Nanobody design against a Sphingobacterium PqqD family protein

Target sequence: MKLRTDLSLRRFGNGYIIVDPGQGQQDISKIYTFNETAVQVWIELQGKEFNVDSVLAVLLDNYEVEEDVAEEDAVRLVKQFEKQGLLF

Starting nanobody, numbered sequentially along the chain: QVQLVESGGGLVQPGGSLRLSCVASGFSVSSGANNWFRQAPGKEREFVAGVRGSRGSTYYADSVKGRFTVSRDDAKNTVYLQMNSLKPEDTGVYYCKRFLFELLEPLWGQGTQVTVSS

A model of the two together, with the target as the first chain:
């Protein structure tokens, strides 16, 4: 799977948003709210073919987290990306 | 300006040792995760070892466990990679890396070459 490349990530207040500027004449902007972990995964995996294990590696490389907890979080995050339409 | 600068690479025989240094500027090494990656010619960059958190927890790739030790000196703002029992497969360019939430991007050093050859 791959992350969409047509979106803009921005800091907003104490959080992060991803802005979909829309495509075509009838598209409207959409906003998705991310926490720090999701933002780091989003940025680190840009332009790469990835799977759930790729997300897991980002979590384990960067956070003090048990492997089984990180596996659950990686699955949850990929499902969030799919549900929100953030994948190709 | 933020910066990571690696040093300490070189040519070493199998079984030898090297100590790499990564000096950080513009941010504190204690404020996040600081990782070592390596890249052999024609291969993808791979994780080697890292130190993270205020207490300095360490994490290692399976291929280097027991041979490499990552450490951090907060007073010198430097991350180290002690590499022992070096093997030809450890040959590559070693990079230090830090993700900076202030900039929303990964920061990479320019790398230091490690060559393990008889």
């Amino acid at each position: 799977m791959k992350l969409r490349t047509d979106l803009s990530l921005r800091r907003f207040g104490n959080g992060y948003i991803i802005v979909d500027p829309g495509q075509g004449q009838q598209d409207i902007s959409k906003i998705y709210t991310f926490n720090e972990t999701a933002v780091q995964v989003w940025i680190e995996l840009q332009g790469k073919e990835f799977n759930v294990d790729s997300v897991l590696a980002v979590l384990l490389d960067n956070y003090e987290v048990e492997e089984d907890v990180a596996e659950e979080d990686a699955v949850r995050l990929v499902k969030q990306f799919e549900k929100q339409g953030l994948l190709f | 300006q933020v910066q990571l600068v690696e040093s300490g690479g070189g040519l070493v025989q199998p079984g030898g040792s090297l100590r790499l240094s990564c000096v950080a500027s513009g941010f504190s090494v204690s404020s996040g995760a600081n990782n070592w990656f390596r890249q052999a010619p024609g291969k993808e960059r791979e994780f080697v070892a890292g130190v993270r958190g205020s207490r300095g927890s360490t994490y290692y790739a399976d291929s280097v466990k027991g041979r490499f030790t990552v450490s951090r000196d907060d007073a010198k703002n430097t991350v180290y990679l002690q590499m022992n029992s070096l093997k030809p497969e450890d040959t590559g360019v070693y990079y230090c890396k830090r993700f900076l939430f202030e900039l929303l991007e990964p920061l990479w050093g320019q790398g230091t070459q490690v060559t393990v050859s008889s």

All structures and binding effects described here are predicted by computation, and none is measured in a laboratory.

Step 1. Variant G53R+F99K has far lower predicted affinity than the starting design, the first template. In CDR3, Phe99 packs against the target's helical Gln40, Ile43 and Glu44, while Gly53 in CDR2 only grazes target Glu64. The variant has no reliable pose. Losing the aromatic ring is a plausible cause, but the two mutations cannot be separated.

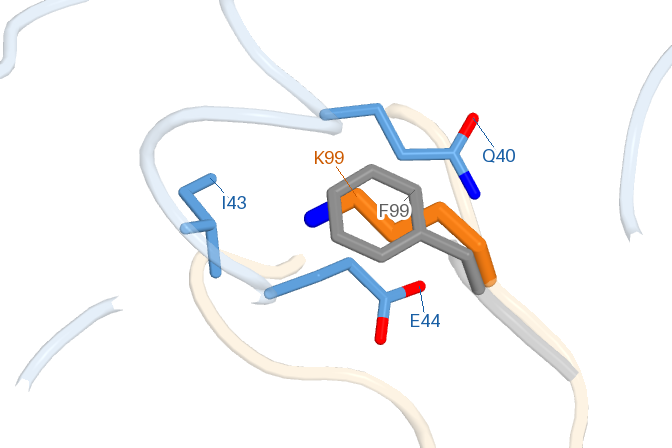
F99K overlaid on the template's pose near target Gln40, Ile43 and Glu44, with the old side chain gray, the new one orange and target residues blue. In every panel, a dashed line is a polar contact in that particular model; the description keeps to bonds found in a majority of the models.

Step 2. The sequence containing S57P+L104F+P106N is predicted to bind much more loosely, and cannot be placed with confidence. Binder Ser57 hydrogen-bonds to target Glu64, which proline cannot reproduce. Binder Leu104 nestles among target Leu9, Tyr16 and Ile43, where phenylalanine may be too bulky. Pro106 only skims that Ile43, though it may stiffen CDR3.

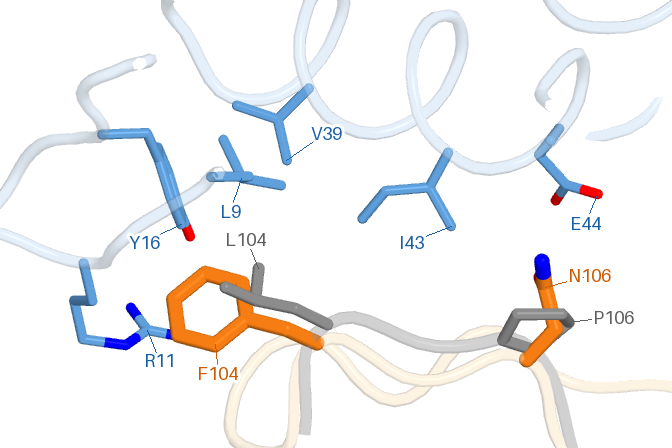
L104F+P106N overlaid on the template's pose, near target Leu9, Tyr16 and Ile43.

Step 3. In modelled binding, G53A+E102L+E105F falls far below the template. The three original residues lie at the fringe, brushing target Glu64, Arg11 and Ile43 respectively. No dependable pose emerges, and such light contacts do not explain the loss.

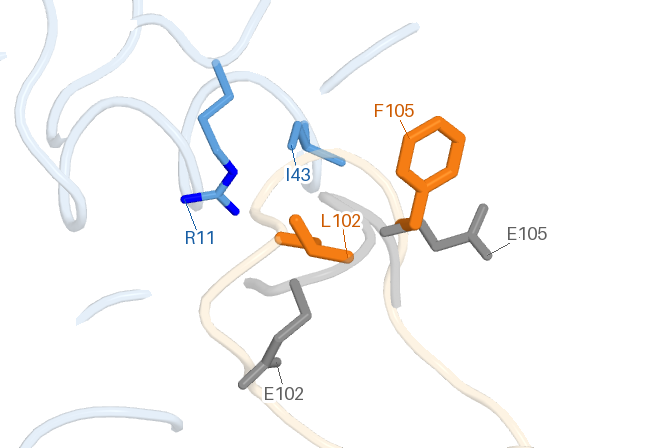
E102L+E105F overlaid on the template's pose, beside target Arg11 and Ile43.

Step 4. Variant R52D has far lower predicted affinity. Arg52 in CDR2 hydrogen-bonds to the backbone of target Leu60 and lies along Asn62, Tyr63 and Glu64, where a helix gives way to a loop. The variant's placement is uncertain. Aspartate is probably too short for this job, and it brings negative charge to an already acidic patch.

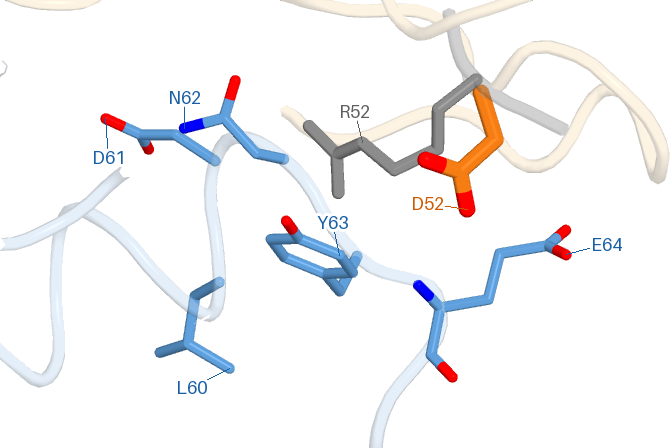
R52D overlaid on the template's pose, beside target Leu60 through Glu64.

Step 5. The sequence containing F99R is expected to bind much more loosely and finds no convincing pose. This mutation isolates binder position 99. Arginine could in principle pair with target Glu44, but the result suggests that charge is no substitute for phenylalanine's packing against Gln40, Ile43 and Glu44.

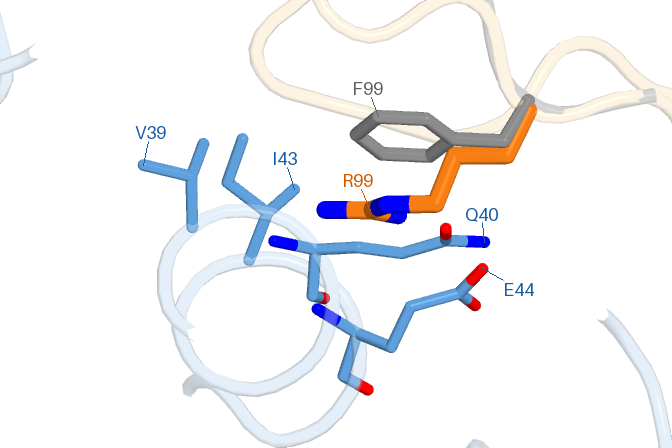
F99R overlaid on the template's pose, facing target Val39, Gln40, Ile43 and Glu44.

Step 6. R52K+S57T+F101N underperforms the template by a wide margin in predicted binding, with no trustworthy pose. Lysine keeps the charge of binder Arg52 but lacks its flat hydrogen-bonding group, and threonine adds a branch beside target Glu64. In CDR3, Phe101 packs on target Glu36 and Gln40 and makes a backbone hydrogen bond to Arg11; asparagine offers less packing surface. Any of the three could be responsible.

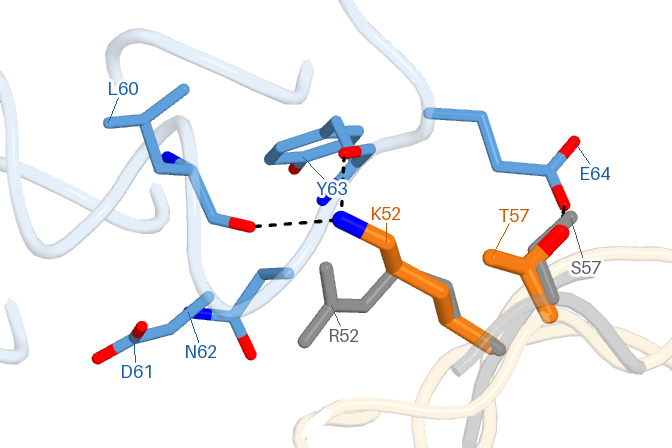
R52K+S57T beside target Leu60 through Glu64.

Step 7. Variant E102S has higher predicted affinity and becomes the template. Both glutamate and serine at this CDR3 position touch target Arg11 only lightly, so the contacts do not explain the gain. The glutamate makes no salt bridge there, which may be why a small neutral residue can replace it.

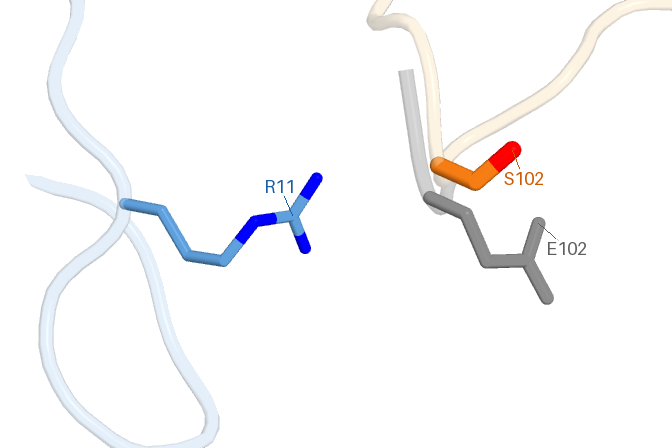
E102S beside target Arg11.

Step 8. The sequence containing R55F+F99L is predicted to bind far more loosely than the new template, and its pose is unresolved. Arg55 in CDR2 only grazes target Glu64. Leucine keeps binder position 99 hydrophobic but may cover Gln40, Ile43 and Glu44 on the target less well than a ring, although R55F could also contribute.

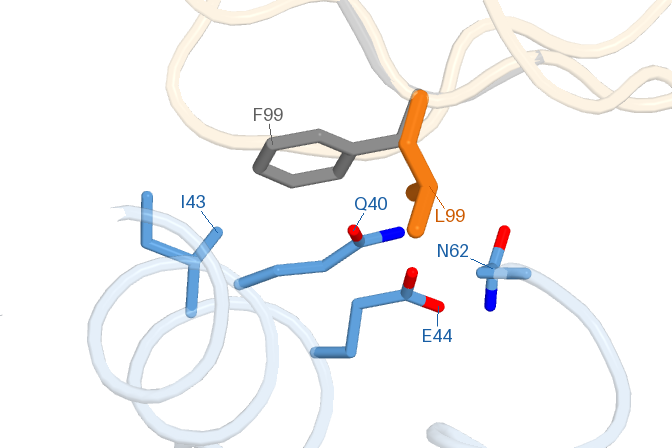
F99L overlaid on the template's pose, near target Gln40, Ile43, Glu44 and Asn62.

Step 9. Computed binding for S57G falls far short of the template's. Binder Ser57 rests against target Glu64, and the glycine variant has no settled pose. Removing the side chain presumably costs that contact and may also make CDR2 too flexible.

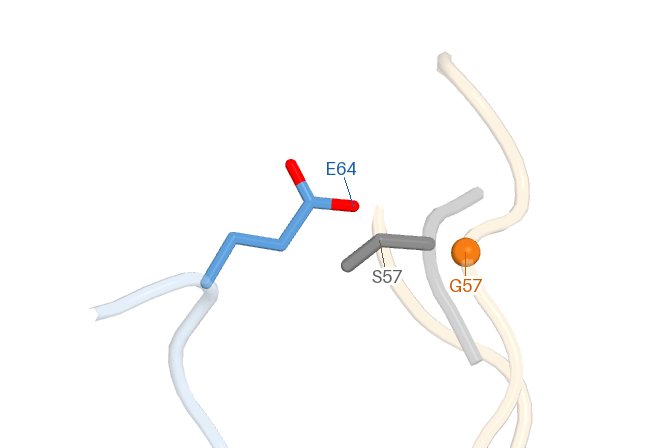
S57G beside target Glu64.

Step 10. Variant N35D+Y59M+F99Y has far lower predicted affinity and no credible placement. Asn35 in CDR1 hydrogen-bonds to the backbone of target Asp61; aspartate lacks its donor group and may repel that acidic residue. Binder Tyr59 packs on target Leu60, and F99Y adds a hydroxyl to the ring that meets target Ile43. Their separate effects are unknown.

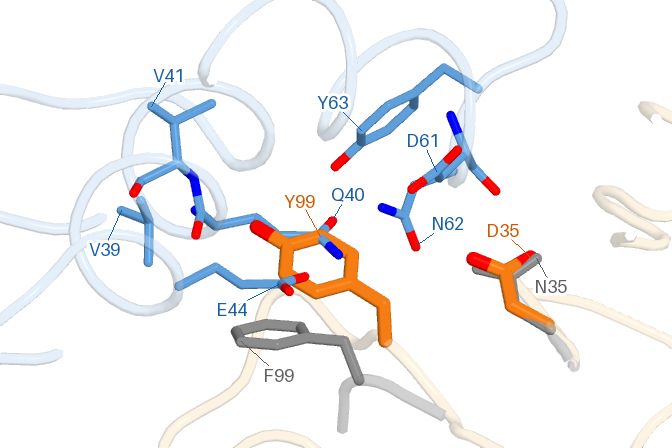
F99Y+N35D overlaid on the template's pose, near target Gln40, Glu44, Asp61 and Asn62.

Step 11. The sequence containing R52L+R55K+S102T is expected to bind much more loosely, again without a firm pose. Binder Arg52 in this template hydrogen-bonds to the backbone at both Leu60 and Tyr63 of the target, which a leucine side chain cannot do. That makes R52L the likeliest cause, since the other two positions only brush target Glu64 and Arg11.

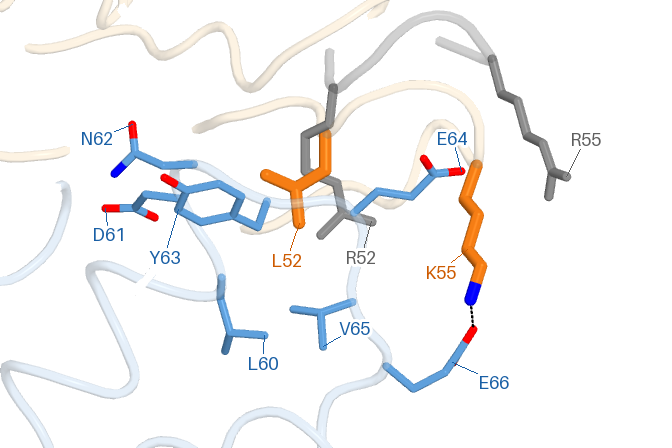
R52L+R55K beside target Leu60 through Glu66.

Step 12. Predicted binding for R55H+E105T roughly parallels that of the template, which stays in place. Binder His55 packs on target Glu64 where arginine only grazed it, while Thr105 gives up a faint contact with target Ile43. The effects may cancel, or both may be negligible.

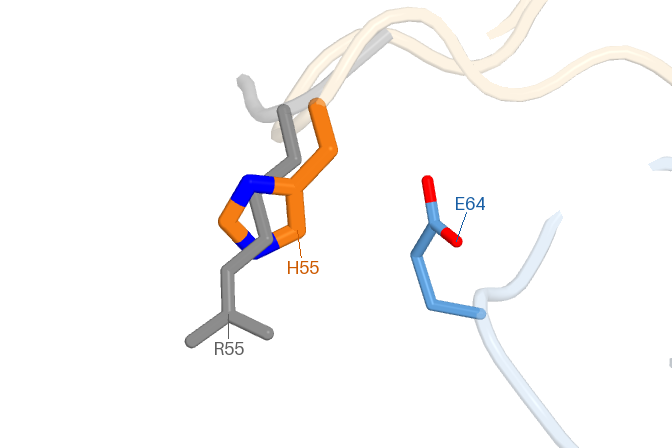
R55H beside target Glu64.

Step 13. Variant F101S has far lower predicted affinity and cannot be positioned reliably. Serine could in principle keep the backbone hydrogen bond to target Arg11, but it cannot span Glu36 and Gln40 on the target helix. This single mutation suggests that the ring's packing is important in itself.

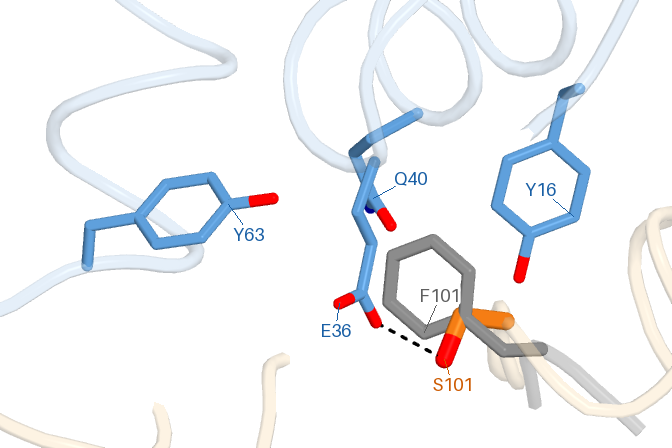
F101S near target Tyr16, Glu36, Gln40 and Tyr63.

Step 14. The sequence containing G53N is predicted to bind much more loosely, with no secure pose. Binder Gly53 has no persistent target contact in this template, so contacts offer no explanation. An effect on the shape of CDR2 is possible.

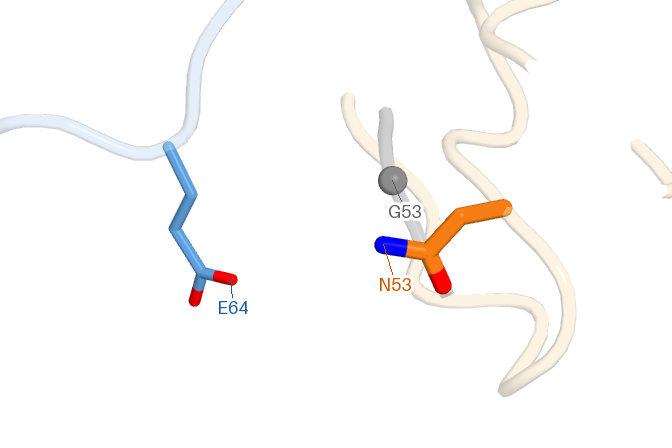
G53N near target Glu64.

Step 15. R55I+Y59G+K97H underperforms the template badly in modelled binding, and its placement is doubtful. Lys97 in CDR3 forms a salt bridge with target Glu44 that a shorter, mostly neutral histidine is unlikely to keep. Glycine removes the side chain that packs on target Leu60, and isoleucine replaces a marginal contact with Glu64. The losses may add up.

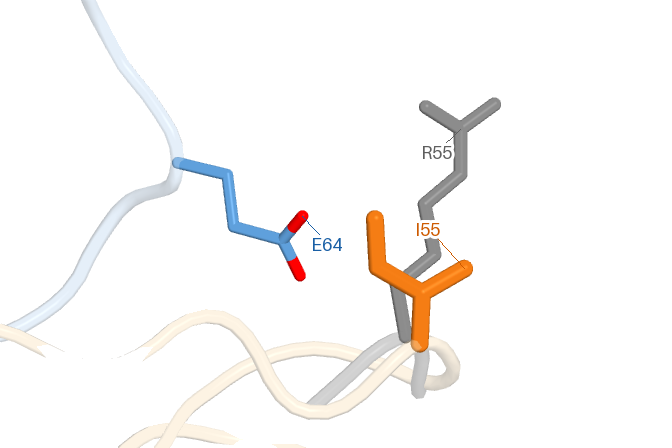
R55I overlaid on the template's pose, near target Glu64.

Step 16. Variant Y59K+E105Q has higher predicted affinity and is carried forward as the template. Lys59 in CDR2 keeps the packing on target Leu60 and adds a salt bridge to Asp61, a good use of its hydrocarbon stem and charged tip. Binder Gln105 skims target Ile43 as glutamate did, while binder Arg52 stops packing on Glu64. The salt bridge is an attractive explanation, but neither mutation is tested alone.

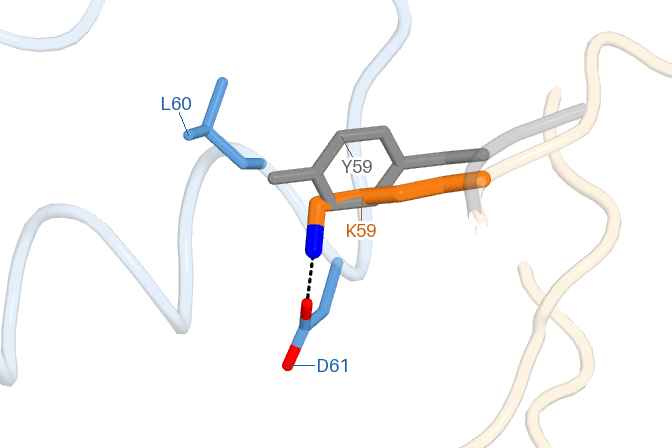
Y59K beside target Leu60 and Asp61.

Step 17. The sequence containing G56P+F99M+F101L is expected to bind far more loosely and yields no clear pose. Both CDR3 rings that cover the target helix from Glu36 to Glu44 become aliphatic, so hydrophobicity alone may not suffice. Proline could also distort CDR2, where Gly56 lightly touches target Glu64.

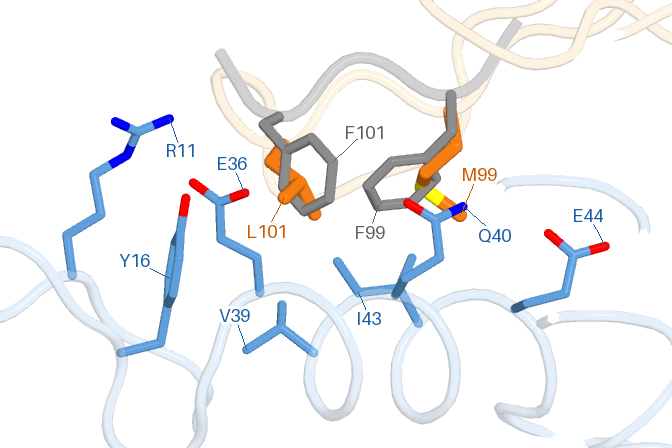
F101L+F99M near target Arg11, Tyr16, Glu36, Gln40, Ile43 and Glu44.

Step 18. G53K+G56A+L103E outperforms the template in predicted binding and replaces it. Binder Lys53 grazes target Glu64, Ala56 has no lasting contact, and Glu103 gains a slight contact with target Arg11. Binder Arg52 packs on Glu64 again, while Ser57 loses a hydrogen bond to it. Both new charges lie near opposite ones, which may help, but no salt bridge forms and the cause remains open.

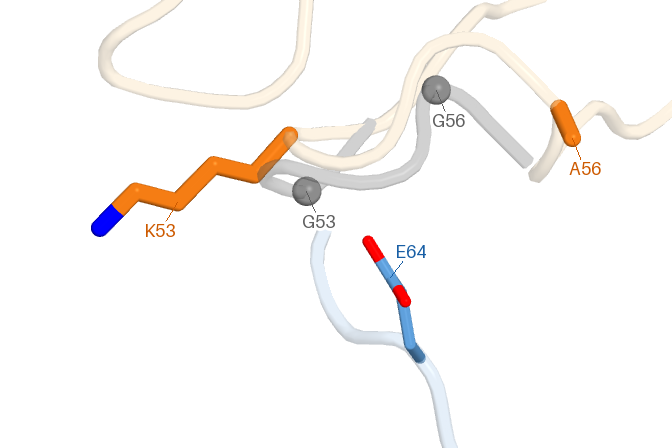
G53K+G56A near target Glu64.

Step 19. Variant F101W has lower predicted affinity. Tryptophan keeps the contacts with target Arg11, Glu36 and Gln40 and also reaches Tyr16 and Val39. However, binder Ser102 loses a backbone hydrogen bond to Arg11, and binder Leu104 no longer packs on target Leu9. The larger ring seems to gain contacts at its neighbours' expense.

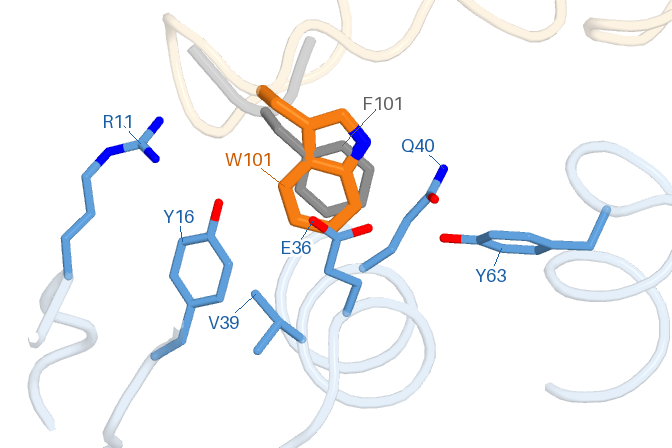
F101W among target Arg11, Tyr16, Glu36, Val39, Gln40 and Tyr63.

The best design is the template from step 18, carrying G53K+G56A+Y59K+E102S+L103E+E105Q. It is predicted to bind far better than the starting design, with moderate confidence in the modelled interface.

Final sequence: QVQLVESGGGLVQPGGSLRLSCVASGFSVSSGANNWFRQAPGKEREFVAGVRKSRASTKYADSVKGRFTVSRDDAKNTVYLQMNSLKPEDTGVYYCKRFLFSELQPLWGQGTQVTVSS

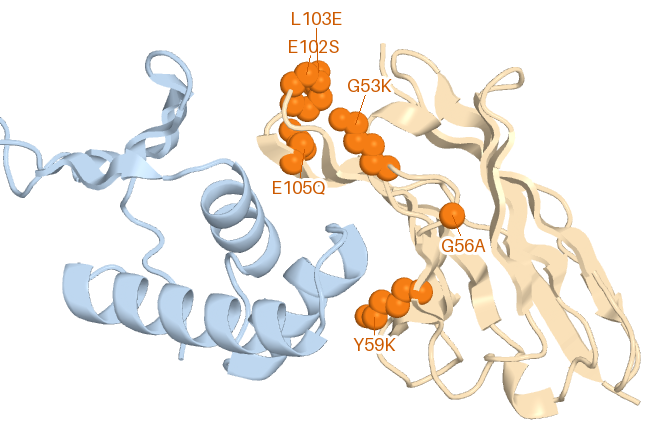
The final complex, with the target pale blue, the binder pale orange and side chains that differ from the start shown as orange spheres.

The predictions favor a binder that covers two patches. On the first, CDR3 places Phe99 and Phe101 along the target helix from Glu36 to Glu44 and tucks Leu104 among target Leu9, Tyr16 and Ile43. Binder Lys97 pairs with target Glu44, and the binder backbone at 101 and 102 hydrogen-bonds to target Arg11. Phenylalanine is the best residue tried at both 99 and 101, and serine is preferred to glutamate at 102.

The second patch, target Leu60 through Glu64, is acidic and appears to suit positive charges and hydrogen-bond donors. Binder Arg52 and Asn35 engage its backbone, Lys59 packs on Leu60 and pairs with Asp61, and Ser54 and Ser57 meet Glu64. Binder Ala33 and framework Phe47 add packing on Asn62 and Asp61 respectively.

Single mutations argue against aspartate at binder position 52, asparagine at 53, glycine at 57, arginine at 99, and serine or tryptophan at 101. The case for keeping Asn35, Lys97 and Leu104 rests only on their contacts and on combined mutations. The predicted gains all come from variants that keep these core residues and adjust the rim, though even lightly contacting positions there can be sensitive.